Redesigning a minibinder against a SnoaL-like domain-containing protein

This site on a SnoaL-like domain-containing protein poses a mixed chemical problem. Methionine and aromatic side chains form a nonpolar patch beside arginine-rich loops and a C-terminal tail, so a binder has to cover greasy surface while accommodating charges and exposed backbone. The starting binder has 69 residues in three helices. All structures and binding changes described here are computed predictions rather than experimental observations.

Target sequence: MTQRVELAAVLDRLAIDSLITDYAIAVDDGDWDGYRQLFAPDGRADYRSAGGIEGTGAEVADWLAQMLRMFAMRQHLIVNRRIRFDVRDQDVGDLARVQADYANPMRLADRHRPDGAEGTDGADAAESAAGSDAPADTAPDFECGGRYAFTAVRTRSGWQLRQVVVQEKWRRQHRPAPATRTGRPLS

Starting binder: MLERIARKIAKVHREKGGSIPLQLLIQRIDETDDDEEYEEFLKELIELFFVNAKYNPELRERFIELLKE

Structure prediction before any mutation:
Amino acid sequence: MTQRVELAAVLDRLAIDSLITDYAIAVDDGDWDGYRQLFAPDGRADYRSAGGIEGTGAEVADWLAQMLRMFAMRQHLIVNRRIRFDVRDQDVGDLARVQADYANPMRLADRHRPDGAEGTDGADAAESAAGSDAPADTAPDFECGGRYAFTAVRTRSGWQLRQVVVQEKWRRQHRPAPATRTGRPLS
Amino acid sequence: MLERIARKIAKVHREKGGSIPLQLLIQRIDETDDDEEYEEFLKELIELFFVNAKYNPELRERFIELLKE
Repeated sequence: MTQRVELAAVLDRLAIDSLITDYAIAVDDGDWDGYRQLFAPDGRADYRSAGGIEGTGAEVADWLAQMLRMFAMRQHLIVNRRIRFDVRDQDVGDLARVQADYANPMRLADRHRPDGAEGTDGADAAESAAGSDAPADTAPDFECGGRYAFTAVRTRSGWQLRQVVVQEKWRRQHRPAPATRTGRPLS
Repeated sequence: MLERIARKIAKVHREKGGSIPLQLLIQRIDETDDDEEYEEFLKELIELFFVNAKYNPELRERFIELLKE
């Protein structure tokens, strides 16, 4: 009994850990059908700390698909994953909470990057703009980080997300905005 | 027209905070001197704001208040 219970706990931890990894990959790859499938039927996500919305998995998937379209690269690095079981009956309705840290570097698609955003100056940058094979500037334009609070529930389909809450702590722009006054600022 | 609406959106963003995509669009609008880019980014900002406002009553209500001014 004790060895079987310990094995089941390890398998549950692996499944919950995979759920969080799949979450990050789905968002980063724009796999919105995969994103929806990670949620239990009553699952919700809350992105309001980051200036987003709160909604069902489907509502948030649609929102993310629209908001993240401007990025050519997104990378959710979700680390320091601490799993705590609240309900462990080895049955439907088992419940776990996960606290994790994240960092999320992002790079804008070319149409959204400012002029001169290549990160180098001079003839090589001009040749790159002319369509040469010179290395493109791949550095992220923006980054944020903070914590995730996940709640996972065991369903008949396995472990699924019941709740996702982002707790953004910081944002950083990797390129300073030019100090430009064009006479048309919104600010 | 678009500029007036976008200025109200930027004001809501300053007051309530906003998502990184809106922040970056506002910054791009503020810095571009290309008329075509300016108009395209204004339209995109307005579109994405209303996507947020659909699911965020605080943003929607504040924006409606600003329209009455």

Each design is built from, and compared with, the reference: the best binder so far, initially the starting sequence. Residues belong to the binder unless marked as the target's.

1. R7V, D30F and D34Y replace three charged residues. R7 in helix 1 and D30 in helix 2 hydrogen-bond to the target's tail at P185 to S187, while loop residue D34 grazes target R184. One would expect this variant to bind far more weakly than the reference. No reliable bound arrangement emerges, so the loss of those hydrogen bonds is only a possible cause.

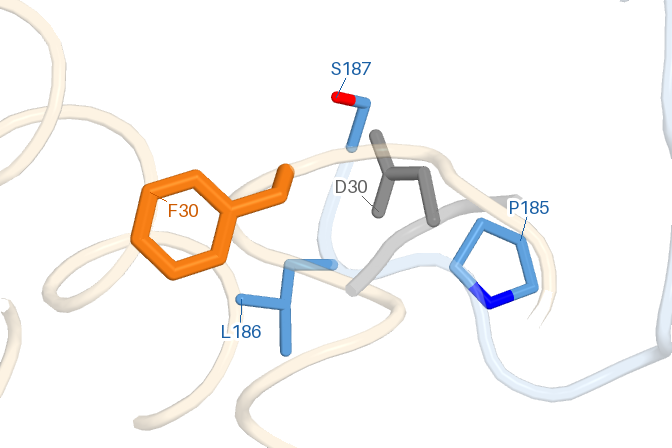
D30F laid onto the earlier design's pose beside target P185, L186 and S187, with the old side chain gray, the new one orange and target residues blue. These views use one predicted model apiece and draw its polar contacts as dashes; the text goes by what most predictions agree on, which may be fewer bonds.

2. K16F, I20P, Q23N and E31S come together. K16 in helix 1 has no lasting contact. In helix 2, I20 lies against target M106, F142, C144 and R171, Q23 hydrogen-bonds to target R171, and E31 meets target P114 and P178. If you make these substitutions, predicted binding goes up, and this design becomes the reference. P20 retains target F142 and R171, S31 meets target P176, N23 makes only glancing contact, and F16 stays off the interface. Proline often suits a helix's first turn and may steady this one, though its contribution is not isolated.

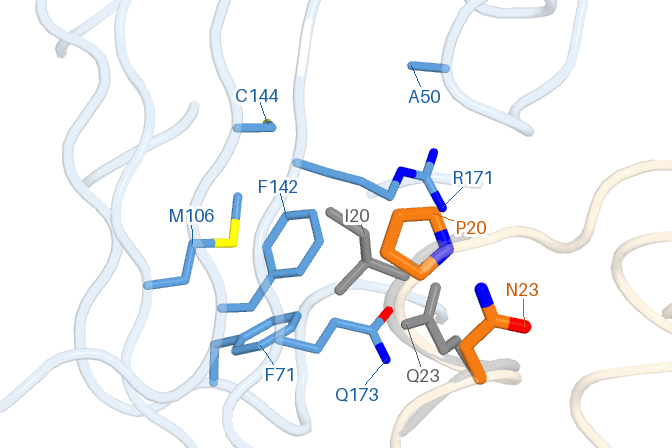
I20P and Q23N near target M106, F142, C144, R171 and Q173.

3. I29S, L48I and N52D alter helices 2 and 3. I29 rests on target L186, L48 and N52 both touch target M67, and N52 hydrogen-bonds to target W63. Carrying these substitutions, the binder is predicted to bind far worse than the reference. I48 keeps its contact and D52 its hydrogen bond, but D52 loses target M67 and S29 scarcely reaches target L186. Less nonpolar cover and a new charge beside an aromatic ring may both be costly.

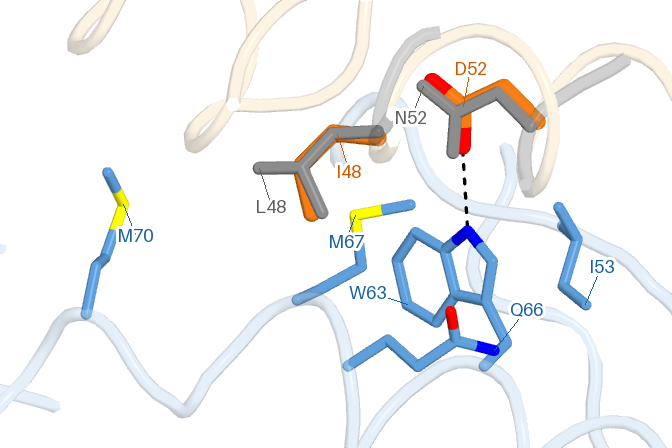
L48I and N52D near target W63, Q66, M67 and M70.

4. I26V, F41W and L48M exchange one set of hydrophobic side chains for another. I26 in helix 2 touches target L186 and S187. In helix 3, F41 lies against target R111 and H112, and L48 against target M67. Incorporating these substitutions is predicted to reduce affinity sharply. V26 and M48 keep their partners, but W41 only brushes target R111, and binder R28 loses its hydrogen bonds to that loop's backbone. The larger ring may fit poorly there.

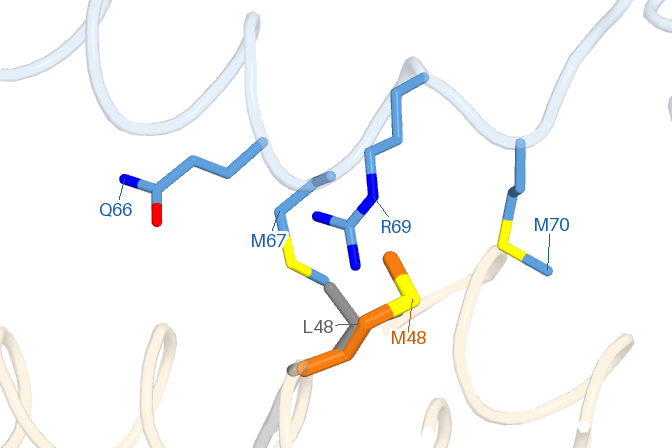
L48M beside target Q66, M67, R69 and M70.

5. L22N and K54T replace a helix 2 leucine touching target M67 and a helix 3 lysine paired with target D62. With the binder so modified, its predicted affinity falls steeply. The complex has no dependable modelled structure, but a polar amide plausibly makes a poor neighbor for methionine.

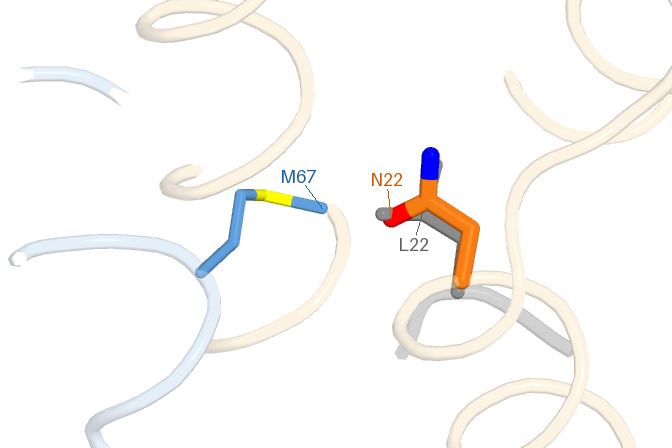
L22N beside target M67.

6. S19N and Q27D change a loop serine resting on target G51 and a helix 2 glutamine that skims target Q173 to P176. The variant behaves as an improved binder in the prediction and becomes the reference. N19 stays against target G51, while D27 hydrogen-bonds to target Q173 and forms a salt bridge with target R175. Turning a loose contact into a charge pair is the likeliest benefit, although N19 may contribute.

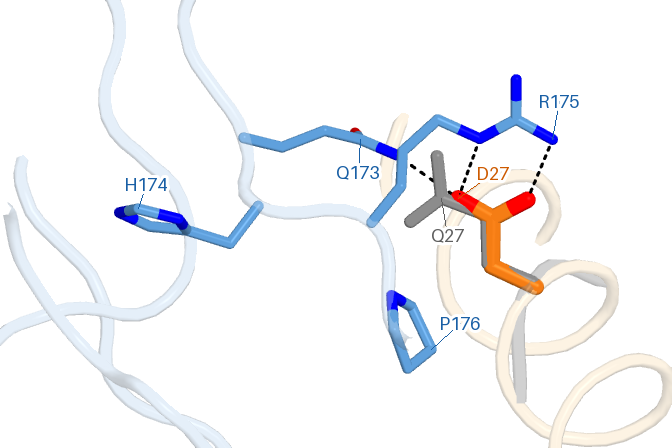
Q27D beside target Q173, H174, R175 and P176.

7. N23Q, L42A and N52H restore the helix 2 glutamine and alter helix 3. N23 grazes target R171 and Q173, L42 grazes target L186, and N52 engages target W63 and M67. One would expect this variant to bind more tightly than the reference, which it replaces. H52 keeps the hydrogen bond to target W63 and lies against target G52, W63 and M67, whereas Q23 remains peripheral and A42 has no lasting contact. A ring that combines hydrogen bonding with broader contact may explain the gain, but the three effects cannot be separated.

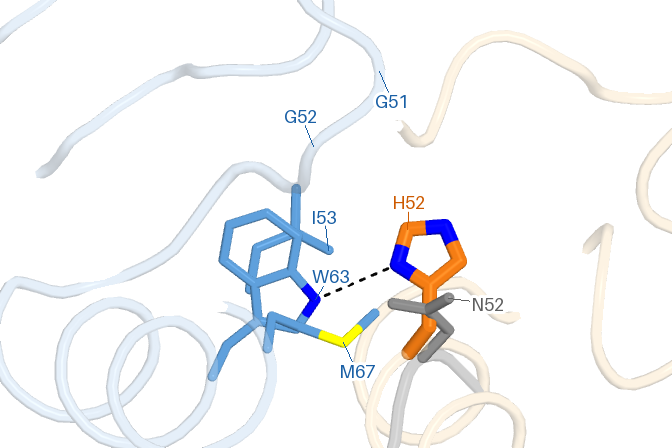
N52H among target G51, G52, I53, W63 and M67.

8. E40H and K54Q replace helix 3 residues that form salt bridges with target R111 and D62, respectively. If you make both substitutions, predicted binding drops a long way. H40 only brushes target D110 and H112, Q54 leaves the interface, and binder R28 loses its hydrogen bond to target H112. A looser hold on this target loop is a likely contributor.

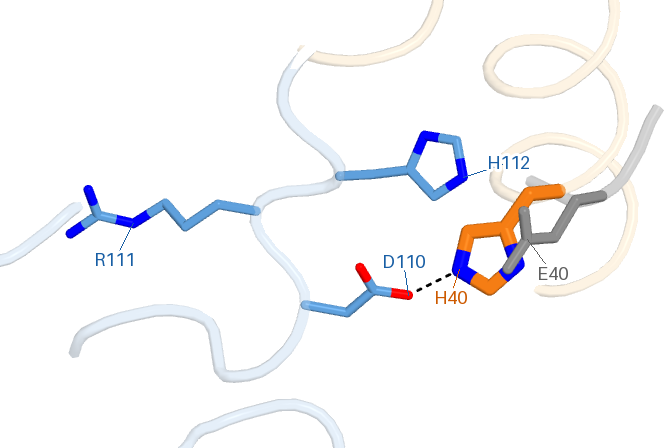
E40H beside target D110, R111 and H112.

9. E3M, A6L, S31L and F41M span all three helices. E3 pairs with target R184, A6 touches target L186, S31 meets target P176, and F41 covers target R111 and H112. Carrying these substitutions, the binder is expected to bind far worse than the reference. L6 keeps its contact, but M3 cannot form the salt bridge, L31 touches only lightly, and M41 disengages. Larger side chains at 6 and 31 may also displace the tail, as binder D30 loses contacts there.

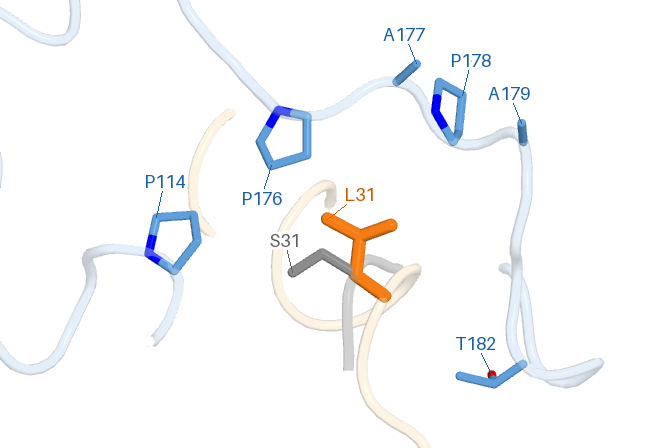
S31L near target P114, P176, P178 and T182.

10. A6D, R14Y and L25E alter helices 1 and 2. A6 touches target L186, R14 hydrogen-bonds to that residue's backbone, and L25 rests on target M70. Incorporating them is predicted to reduce affinity greatly. No trustworthy binding geometry results, perhaps because two carboxylates would have to shed water to face nonpolar partners.

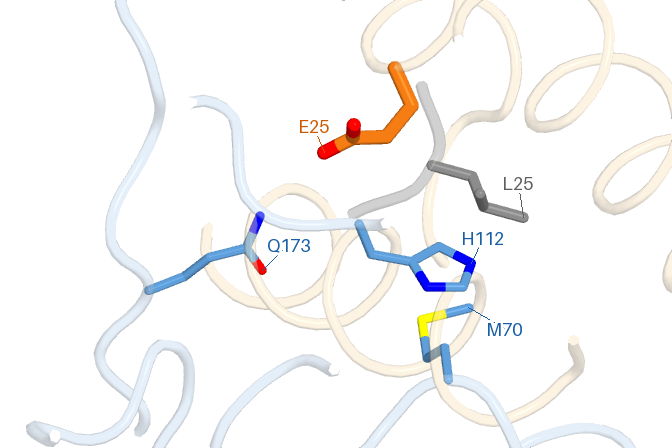
L25E laid onto the earlier design's pose near target M70, H112 and Q173.

11. P20I and Q23N revisit the start of helix 2, where P20 sits on target F142 and Q23 skims target Q173 and R175. Modified this way, the binder's computed affinity falls markedly. I20 touches target F142 and R171, N23 grazes target R171, and the backbone hydrogen bond from binder G18 to that arginine disappears. Since N23 is also present in the improved design 2, losing proline's backbone constraint is the more plausible cause.

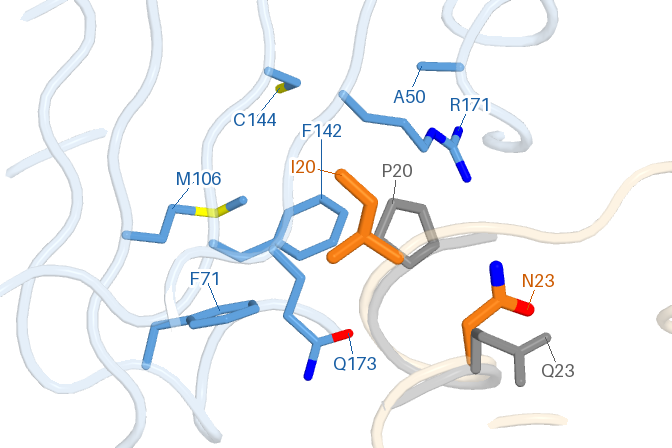
P20I and Q23N near target M106, F142, C144, R171 and Q173.

12. R14K, E40T, E44Q and L45F alter helices 1 and 3. R14 bonds to the backbone of target L186, which L45 grazes. Both glutamates pair with target R111, and E44 also hydrogen-bonds to target H112. The variant is modelled as a severely compromised binder. K14 loses contact, while T40, Q44 and F45 meet target D110, M70 and L186, respectively. These contacts apparently cannot make up for the lost salt bridges and hydrogen bonds.

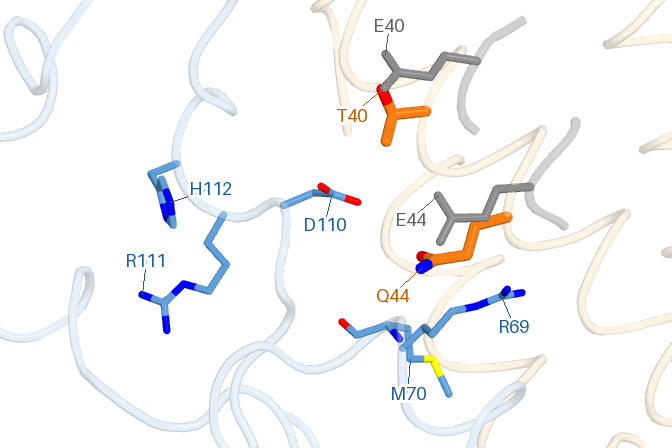
E44Q and E40T near target M70, D110, R111 and H112.

13. R14K, D35Q and E44L replace the same tail-binding arginine and two helix 3 acids, paired with target R184 and R111, respectively. One would expect this variant to bind much more weakly than the reference. K14 and Q35 have no lasting contact, and L44 turns to target M70. Design 12 also loses R14 and E44, suggesting that one or both matter. Lysine preserves arginine's charge but lacks its reach and hydrogen-bonding geometry.

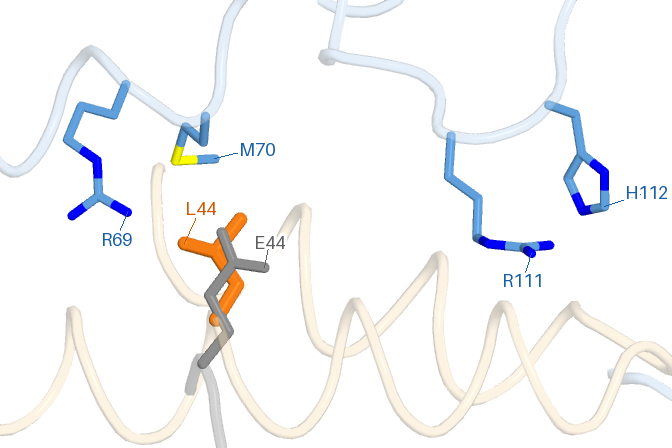
E44L near target R69, M70, R111 and H112.

14. L24I, Y38N, K54R and Y55F change helices 2 and 3. L24 nestles among target M70, F71, L108 and Q173, Y38 engages target R184, and K54 and Y55 both make polar contacts with target D62. If you make these substitutions, predicted binding stays about the same, and the reference is kept. I24 retains the hydrophobic partners and F55 still covers target I53, E59 and W63, while N38 and R54 disengage. The links to target D62 thus seem dispensable here, which points tentatively to L22N in design 5 and E40H in design 8.

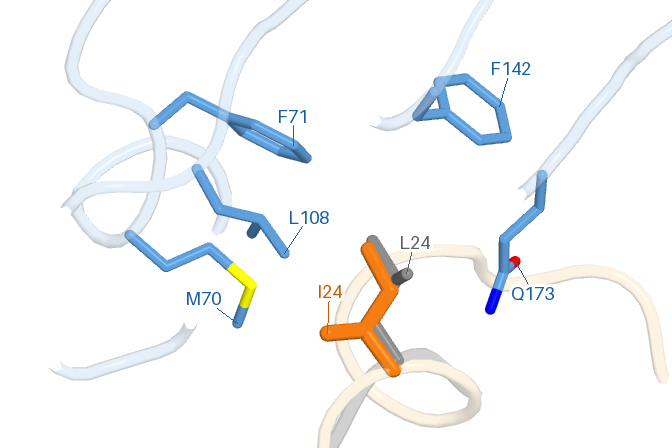
L24I among target M70, F71, L108, F142 and Q173.

15. A6E, D33G and L48Y alter helix 1, a loop and helix 3. A6 touches target L186, D33 meets target A179 and T182, and L48 rests on target M67. Carrying them, the binder is predicted to bind far worse than the reference. Without a reliable complex, contacts cannot explain why, though added charge at 6 and crowding at 48 are candidates.

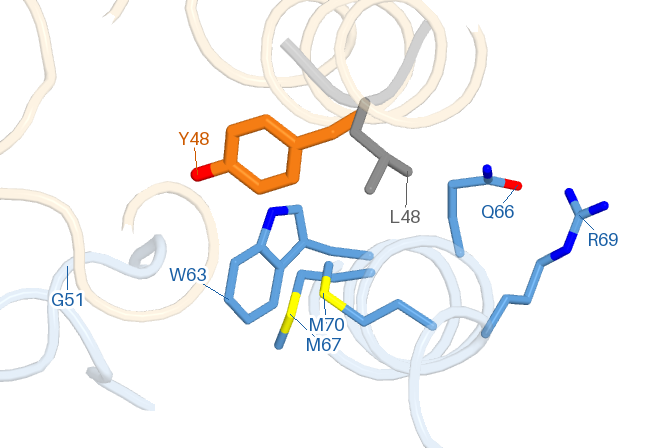
L48Y near target W63, Q66, M67 and M70.

16. D27N, R28H, E44R and Y55Q alter helices 2 and 3. D27 pairs with target R175, R28 bonds to the backbone of target H112, E44 pairs with target R111, and Y55 covers target I53, E59 and W63. Incorporating these substitutions is expected to reduce affinity drastically. No convincing bound structure emerges. R44 may repel target R111, compounding the loss of a charge at 27 and a ring at 55.

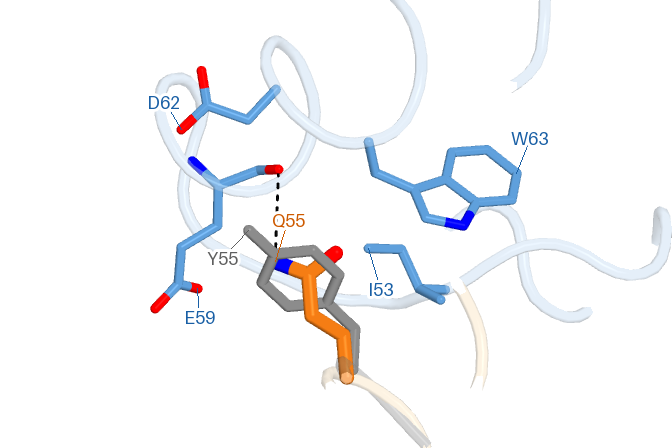
Y55Q beside target I53, E59, D62 and W63.

The best overall is design 7, predicted to bind far better than the start. It carries K16F, S19N, I20P, Q27D, E31S, L42A and N52H, with position 23 back at glutamine.

Final binder: MLERIARKIAKVHREFGGNPPLQLLIDRIDSTDDDEEYEEFAKELIELFFVHAKYNPELRERFIELLKE

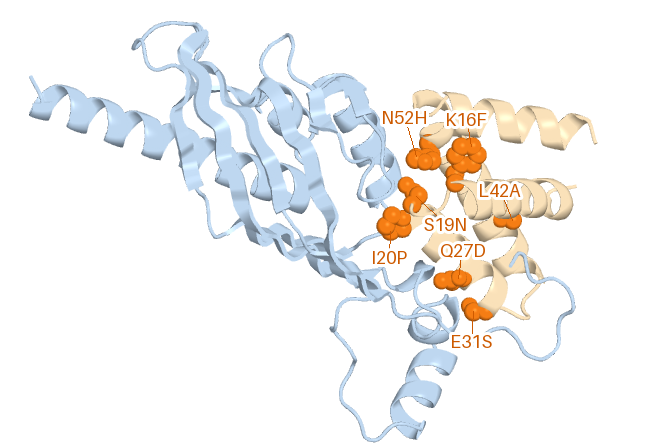
The final complex, with the target pale blue, the binder pale orange and side chains that differ from the start as orange spheres.

Because every design combines substitutions, preferences at single positions remain inferences. The predictions favor aliphatic side chains at binder positions 22, 24, 25 and 48 over target M67, M70, F71 and L108. Flanking them, they favor proline at 20 against target F142, and histidine at 52 and an aromatic ring at 55 against target W63. Acids at 27, 40 and 44 complement target R175 and R111, while R28 and F41 hold the loop around target H112. The target's tail appears best served by hydrogen bonds from R14 and D30, nonpolar contact from I29, and small residues at 6 and 31. The predictions disfavor polar or charged replacements for the leucines facing the methionines, extra bulk at 6, 31, 41 or 48, and neutralizing or reversing the acids facing target R111 and R175.